Researcher: The target is the arsenic resistance N-acetyltransferase ArsN2 from Nitrogeniibacter aestuarii.

Target sequence: MTTRRISALANLDEACRMLAAEGLPTEDLTGANPPAMFGLFEGEALVGAVGLEAHPPFGLLRSLVVASDHRGRGLAQALIQFIEREAAQAGIRRIYLLTTSAQGFFESVGYCVSLRETAPAAITRTAQFAGLCPASATLMMRAVD

Starting minibinder: MSLEERLEKREDFKKARDYLARNGKPEDKLRVLLVFEEDGYEYSVKIFYDENGEIKYEIKERPLRR

The two are predicted to dock like this:
């Protein structure tokens, strides 16, 4: 039986290396208002990570990554489910994300395209939305109970 | 006026429907989600192509939280 656990990350070095290897932004993870970062571990090995930028009642899911040799095993879905539970506990009712290449995956796990011009100001003012992600990135959203 | 009649007059709904028409195909799994708040409720509108290639929508509602 493979033991997996998801926990908050205190040291971001390994997660940042994973993100950088996938071309994902890392510069605002250690700034003045960082997202909450979580890691997925199998034993002692970090095999994935995800962030939640909380702007209640909204949240921004970001920095989702799975180690390249661990893909196709449902780990990204597990990280997303964890973030959705964390968001609900934090009073978040809607989770947004930006993606350039994973729209089909996020659709398969319950996200839908949301027009950028209908996004709340709290989301449009984030660094991810305003500049760190390409203007071509698709905004997607899911309601959280 | 019914909820559907009010919805179909909204500019954000028209934009979301037009987005699907321009960027989707009937054989795609593309879904466009519009959310708005009215009269103490949050409405979620999912817009999509049905199995006949017609654009349809589903509305869900839930109370706003304080």
């Amino acid at each position: 039986m493979t033991t997996r656990r998801i926990s908050a990350l205190a040291n971001l070095d390994e997660a940042c290396r994973m993100l950088a290897a996938e071309g994902l932004p890392t510069e605002d993870l250690t700034g003045a208002n960082p997202p909450a970062m979580f890691g997925l571990f199998e034993g002692e090995a970090l095999v994935g990570a995800v962030g939640l930028e909380a702007h209640p009642p909204f949240g921004l899911l970001r920095s989702l990554v799975v180690a390249s040799d661990h893909r196709g095993r449902g780990l990204a879905q597990a990280l997303i489910q964890f973030i959705e539970r964390e968001a609900a506990q934090a009073g978040i009712r809607r989770i947004y994300l930006l993606t350039t290449s994973a729209q089909g995956f996020f659709e398969s796990v319950g996200y839908c395209v949301s027009l950028r011009e209908t996004a709340p100001a709290a989301i449009t003012r984030t660094a991810q939305f305003a500049g760190l992600c390409p203007a071509s990135a698709t905004l997607m959203m899911r309601a959280v109970d | 006026m019914s909820l559907e009649e009010r919805l179909e007059k909204r500019e954000d709904f028209k934009k979301a429907r037009d987005y699907l028409a321009r960027n989707g195909k009937p054989e795609d799994k593309l879904r466009v989600l519009l959310v708005f708040e009215e009269d103490g409720y949050e409405y979620s509108v999912k817009i999509f192509y049905d199995e006949n290639g017609e654009i349809k929508y589903e509305i869900k509602e839930r109370p706003l939280r304080r």

Modeller: All structures and outcomes here are computed predictions, with no experimental check.

Researcher: The first round makes E42R in the binder. Is predicted binding up, down or flat?

Modeller: Sharply down. E42, on the binder's second strand, forms a salt bridge with the target's R94. With arginine there, the complex has no reliable pose, probably because an attraction becomes a repulsion between positive charges. The starting design remains the current lead.

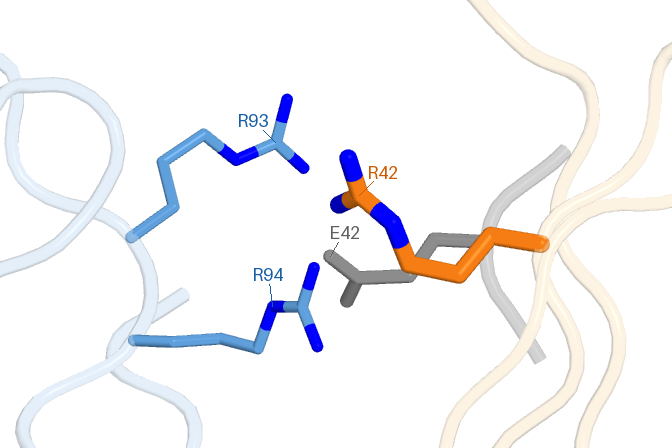
E42R near the target's R93 and R94, with the old side chain in gray, the new one in orange and target residues in blue. Each close-up shows one of several predicted models, with close polar atoms joined by dashes; the discussion ignores those that don't recur across predictions.

Researcher: Tell me plainly whether L30F helps or harms modelled binding.

Modeller: It harms it. Both leucine and phenylalanine rest against the target's V113 from this binder loop, and the binder's L34 even gains a contact with the target's T118. The contacts don't explain the loss, though a rigid ring may fit less well. Leucine stays.

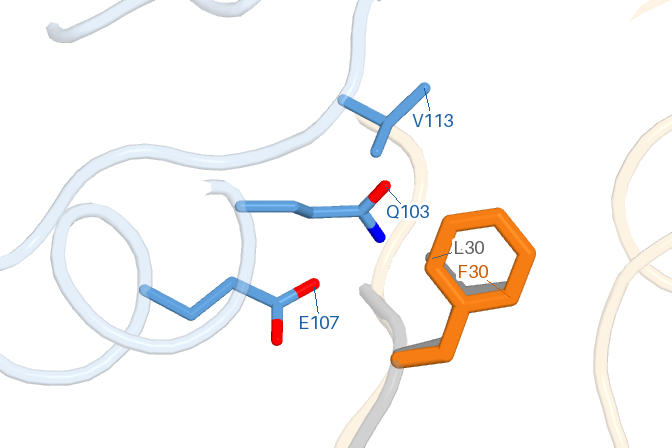
L30F with the target's Q103, E107 and V113.

Researcher: Following G24F, how does the binder compare with the current lead?

Modeller: It is predicted to bind better and becomes the current lead. The loop glycine makes no lasting contact, whereas phenylalanine lies against the target's V113, plausibly burying more hydrophobic surface. The binder's L30 also reaches the target's Q103 and E107, and its A16 meets L115. Some contacts go, including the salt bridge from the binder's E37 to R94.

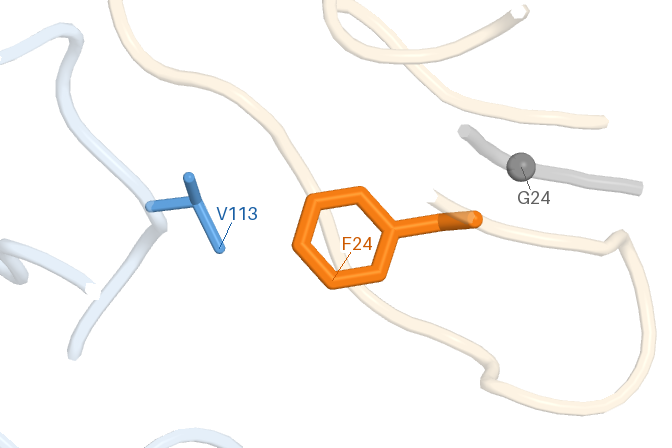
G24F with the target's V113.

Researcher: Say what R31M does to the interaction.

Modeller: It loosens the predicted interaction greatly, leaving no dependable pose. R31, in a binder loop, lies against the target's E107 and C112, forms a salt bridge with E107 and shares a backbone hydrogen bond with V113. Methionine is long and flexible too, so the missing charge is a likely cause. Arginine stays.

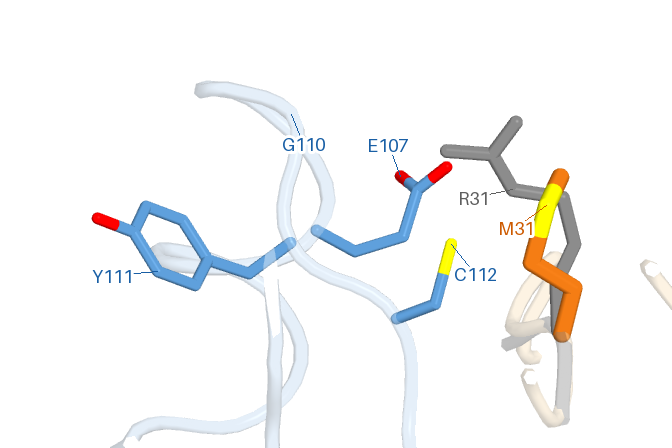
R31M with the target's E107, G110, Y111 and C112.

Researcher: Can R31Y be regarded as beneficial for engaging the target?

Modeller: No, it is predicted to be highly detrimental, and again the binder's placement is uncertain. Tyrosine can donate a hydrogen bond, but cannot replace arginine's salt bridge to the target's E107. The current lead is unchanged.

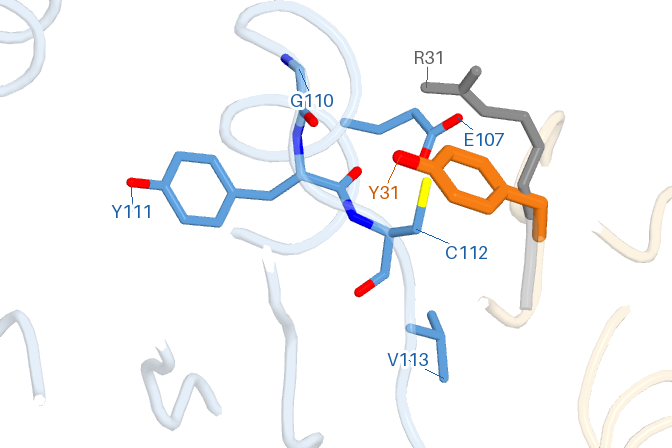
R31Y overlaid on the current lead's pose, with the target's E107 and G110 through V113.

Researcher: Does L33G send binding up, down or leave it flat?

Modeller: Up, in the prediction, and this becomes the current lead. L33, on the binder's first strand, touches the target's C112 and M141. Glycine gives up both contacts but keeps the backbone hydrogen bond to V113. The binder's R31 leaves C112 and gains a backbone hydrogen bond to E107, its V35 regains M141, and its R62 again bonds to the backbone of R93, while its A16 loses its hold on L115. Removing bulk may let the two proteins settle together more comfortably.

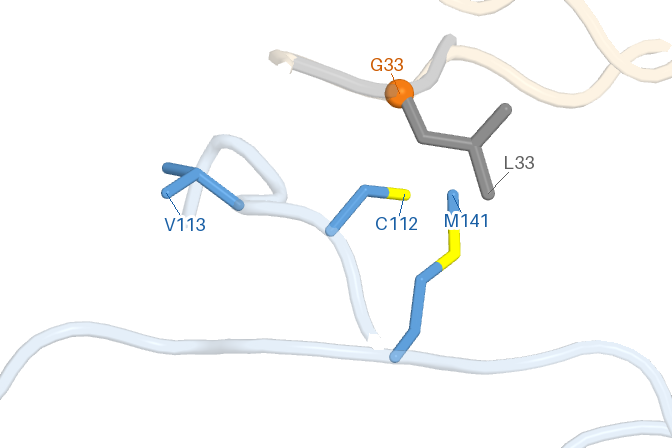
L33G with the target's C112, V113 and M141.

Researcher: Does I59L help or harm?

Modeller: Neither, really, as modelled. Position 59 is on the binder's third strand, and neither side chain makes sustained contact with the target. Isoleucine is retained.

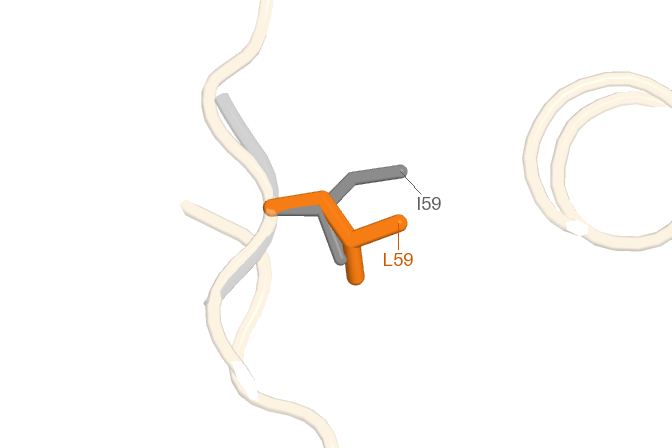
I59L, with no target residue near enough to be drawn.

Researcher: How does L30M compare with the current lead?

Modeller: It is expected to bind comparably. The binder's leucine touches the target's Q103, E107 and V113. Methionine keeps Q103 and E107 but not V113, and the binder's R31 loses its backbone bond to E107. A flexible chain of similar size seems tolerable, but with no gain, leucine stays.

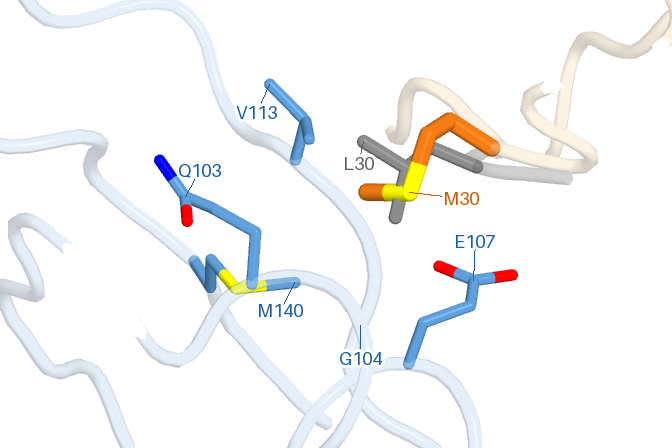
L30M with the target's Q103, G104, E107, V113 and M140.

Researcher: What does A16G do to the interaction?

Modeller: Nothing notable; the predicted interaction holds. Alanine, in the binder's second helix, now only grazes the target's L115, as does glycine. The methyl group seems to contribute little, and the substitution is not kept.

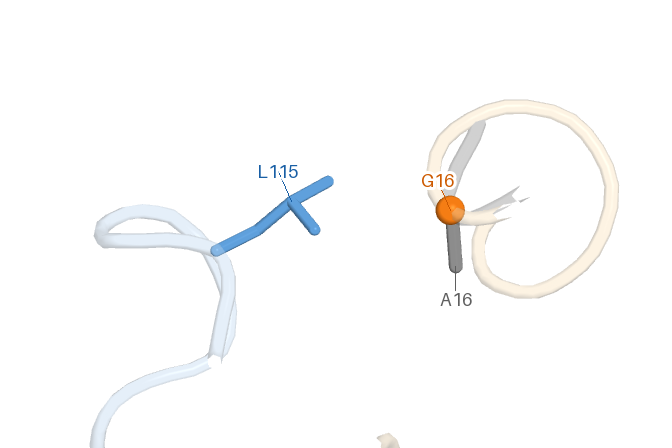
A16G with the target's L115.

Researcher: Is L30I beneficial for engaging the target?

Modeller: No, it is computed to be detrimental, so it is dropped. Isoleucine keeps the target's E107 and V113 but loses Q103. The binder's F24 and V32 also come off V113, and its R31 no longer nestles against E107. Branching next to the backbone may disturb the loop and its neighbours.

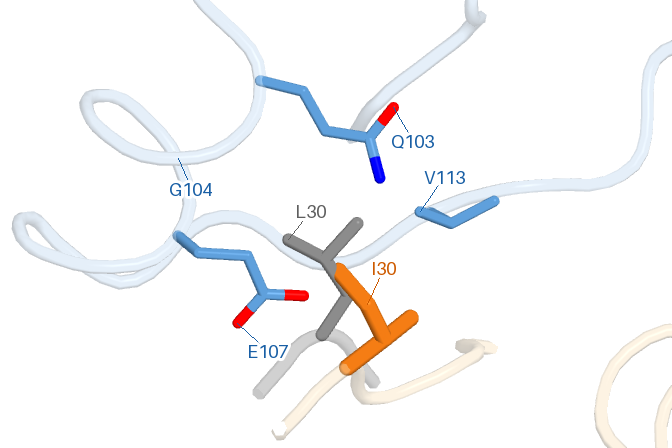
L30I with the target's Q103, G104, E107 and V113.

Researcher: And binding after L30Y: up, down or flat?

Modeller: Far down in the prediction, so leucine stays. Tyrosine touches the target's helix at Q103, G104 and E107 but leaves V113. The binder's V32 loses V113 too, and its R31 loses close packing with E107. Taken with phenylalanine, this suggests that aromatic rings fit poorly here.

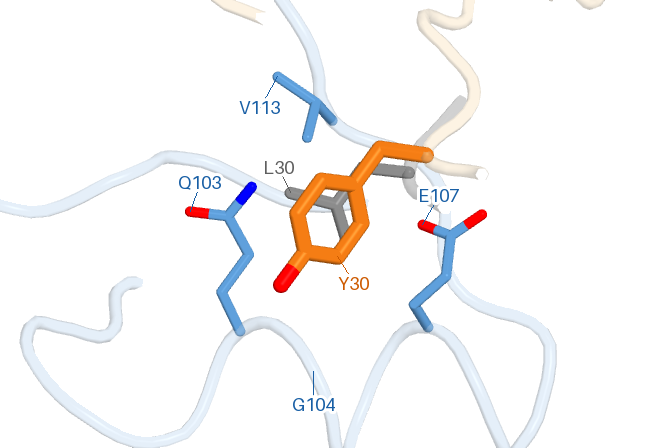
L30Y with the target's Q103, G104, E107 and V113.

Researcher: Tell me whether Y19R helps or harms.

Modeller: It harms predicted binding and is not kept. From the binder's second helix, tyrosine covers the target's V113 and L115, while arginine reaches only L115. A broad ring probably suits this hydrophobic patch better than a charged chain.

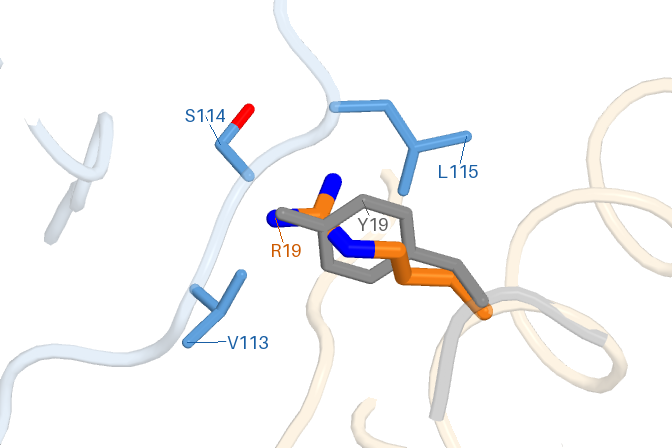
Y19R with the target's V113, S114 and L115.

Researcher: Following F24E, how does the binder compare with the current lead?

Modeller: It is predicted to bind much worse. Phenylalanine's contact with the target's V113 disappears, and glutamate finds no steady partner. The binder's L30 also loses the target's Q103 and E107, and its R31 loses the backbone bond to E107. This mirrors G24F, suggesting that the ring both covers V113 and helps position the nearby loop residues. Phenylalanine stays.

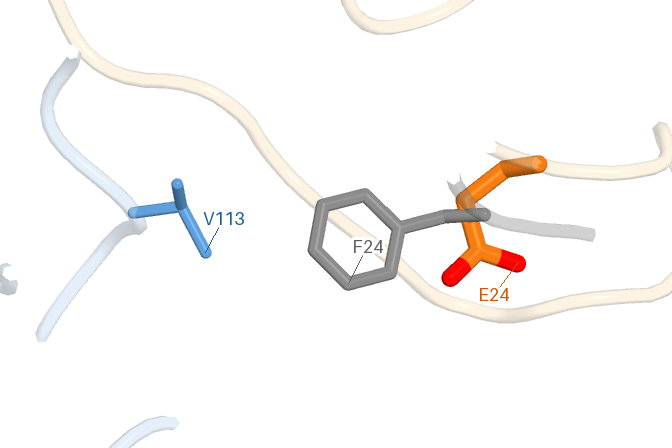
F24E with the target's V113.

Researcher: Say what R31Y does now that the binder carries G33.

Modeller: It still loosens the modelled interaction greatly and is discarded. This time there is a pose, in which tyrosine touches the target's C112 and keeps the backbone bond to V113. All of arginine's contacts with E107 vanish, and the binder's L30 and V32 lose Q103 and V113, respectively. The charge pair again looks important.

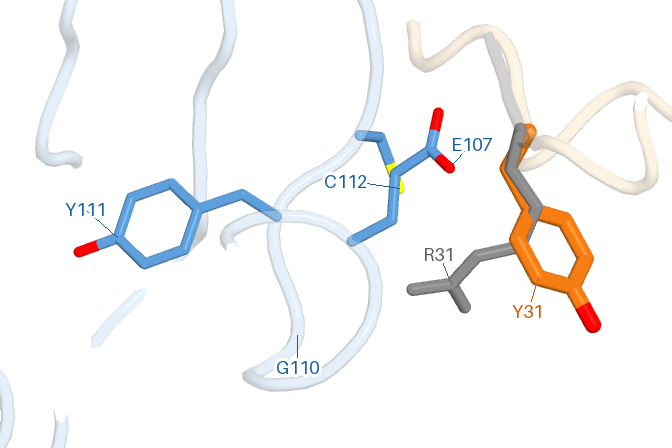
R31Y with the target's E107, G110, Y111 and C112.

Researcher: Can L34M be regarded as beneficial?

Modeller: Yes, it is predicted to be beneficial and becomes the current lead. On the binder's first strand, leucine just brushes the target's T118 and M141, and methionine brushes only M141. These faint contacts don't account for the gain.

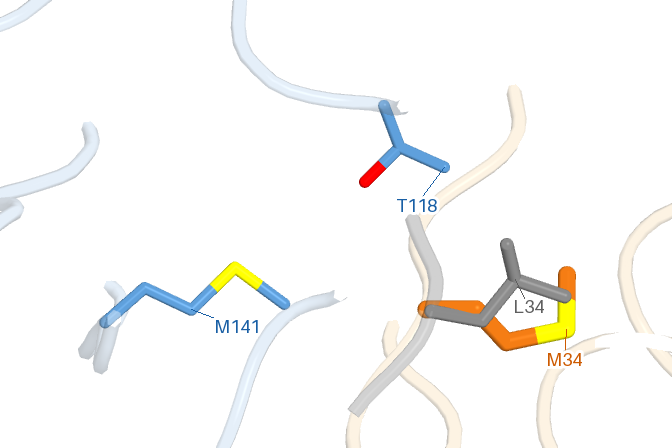
L34M with the target's T118 and M141.

Researcher: Up, down or flat after E42D?

Modeller: Predicted binding is steeply down, so glutamate stays. Aspartate keeps the negative charge but is one carbon shorter, and its salt bridge goes to the target's R93 instead of R94. Together with E42R, this suggests that the position needs both the charge and the reach to pair with R94.

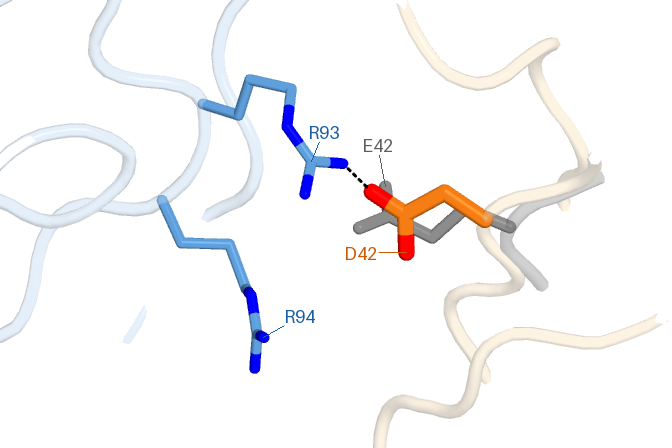
E42D with the target's R93 and R94.

Researcher: Does R65S help or harm?

Modeller: Neither, according to the prediction. Arginine, in the binder's tail, barely meets the target's R93, and serine makes no stable contact. Removing a positive charge near R93 brings no evident benefit, perhaps because the encounter is so marginal. The substitution is not kept.

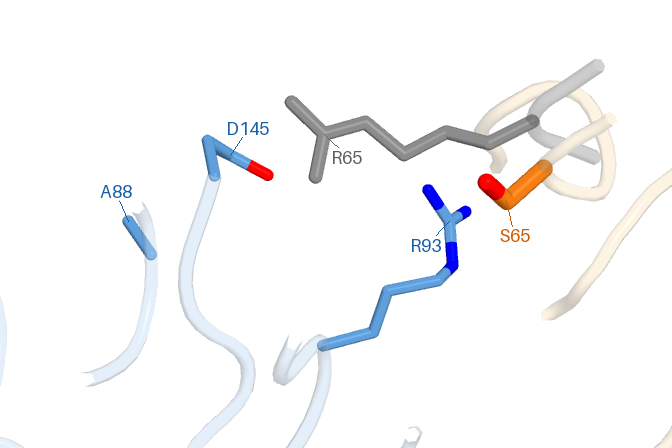
R65S with the target's A88, R93 and D145.

Researcher: Which design is best overall?

Modeller: The one carrying G24F/L33G/L34M. It is predicted to bind far better than the starting design, and its interface is modelled with confidence.

Final sequence: MSLEERLEKREDFKKARDYLARNFKPEDKLRVGMVFEEDGYEYSVKIFYDENGEIKYEIKERPLRR

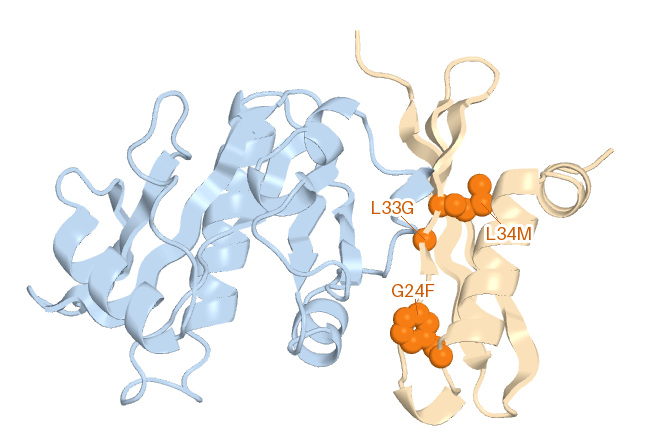
The whole final complex, with the target in pale blue, the binder in pale orange and side chains that differ from the start as orange spheres.

Researcher: What does this target want from a binder?

Modeller: The predictions favor backbone hydrogen bonds from binder positions 31 and 33 to the target's V113, surrounded by hydrophobic cover. The binder's F24, L30 and V32 gather on V113, and its Y19 covers L115. Aromatic rings suit positions 19 and 24, where the charged replacements do worse. Position 30 prefers leucine or methionine over isoleucine or a ring. Glycine outperforms leucine at 33, and methionine is favored at 34 for no clear reason.

The predictions also favor two salt bridges, from the binder's R31 to the target's E107 and from the binder's E42 to the target's R94. They argue against removing the charge at 31, or reversing the charge or shortening the side chain at 42. The binder's V35, K46, R62 and P63 add contacts, but no substitution tests them, while positions 16, 59 and 65 appear indifferent to the changes tried.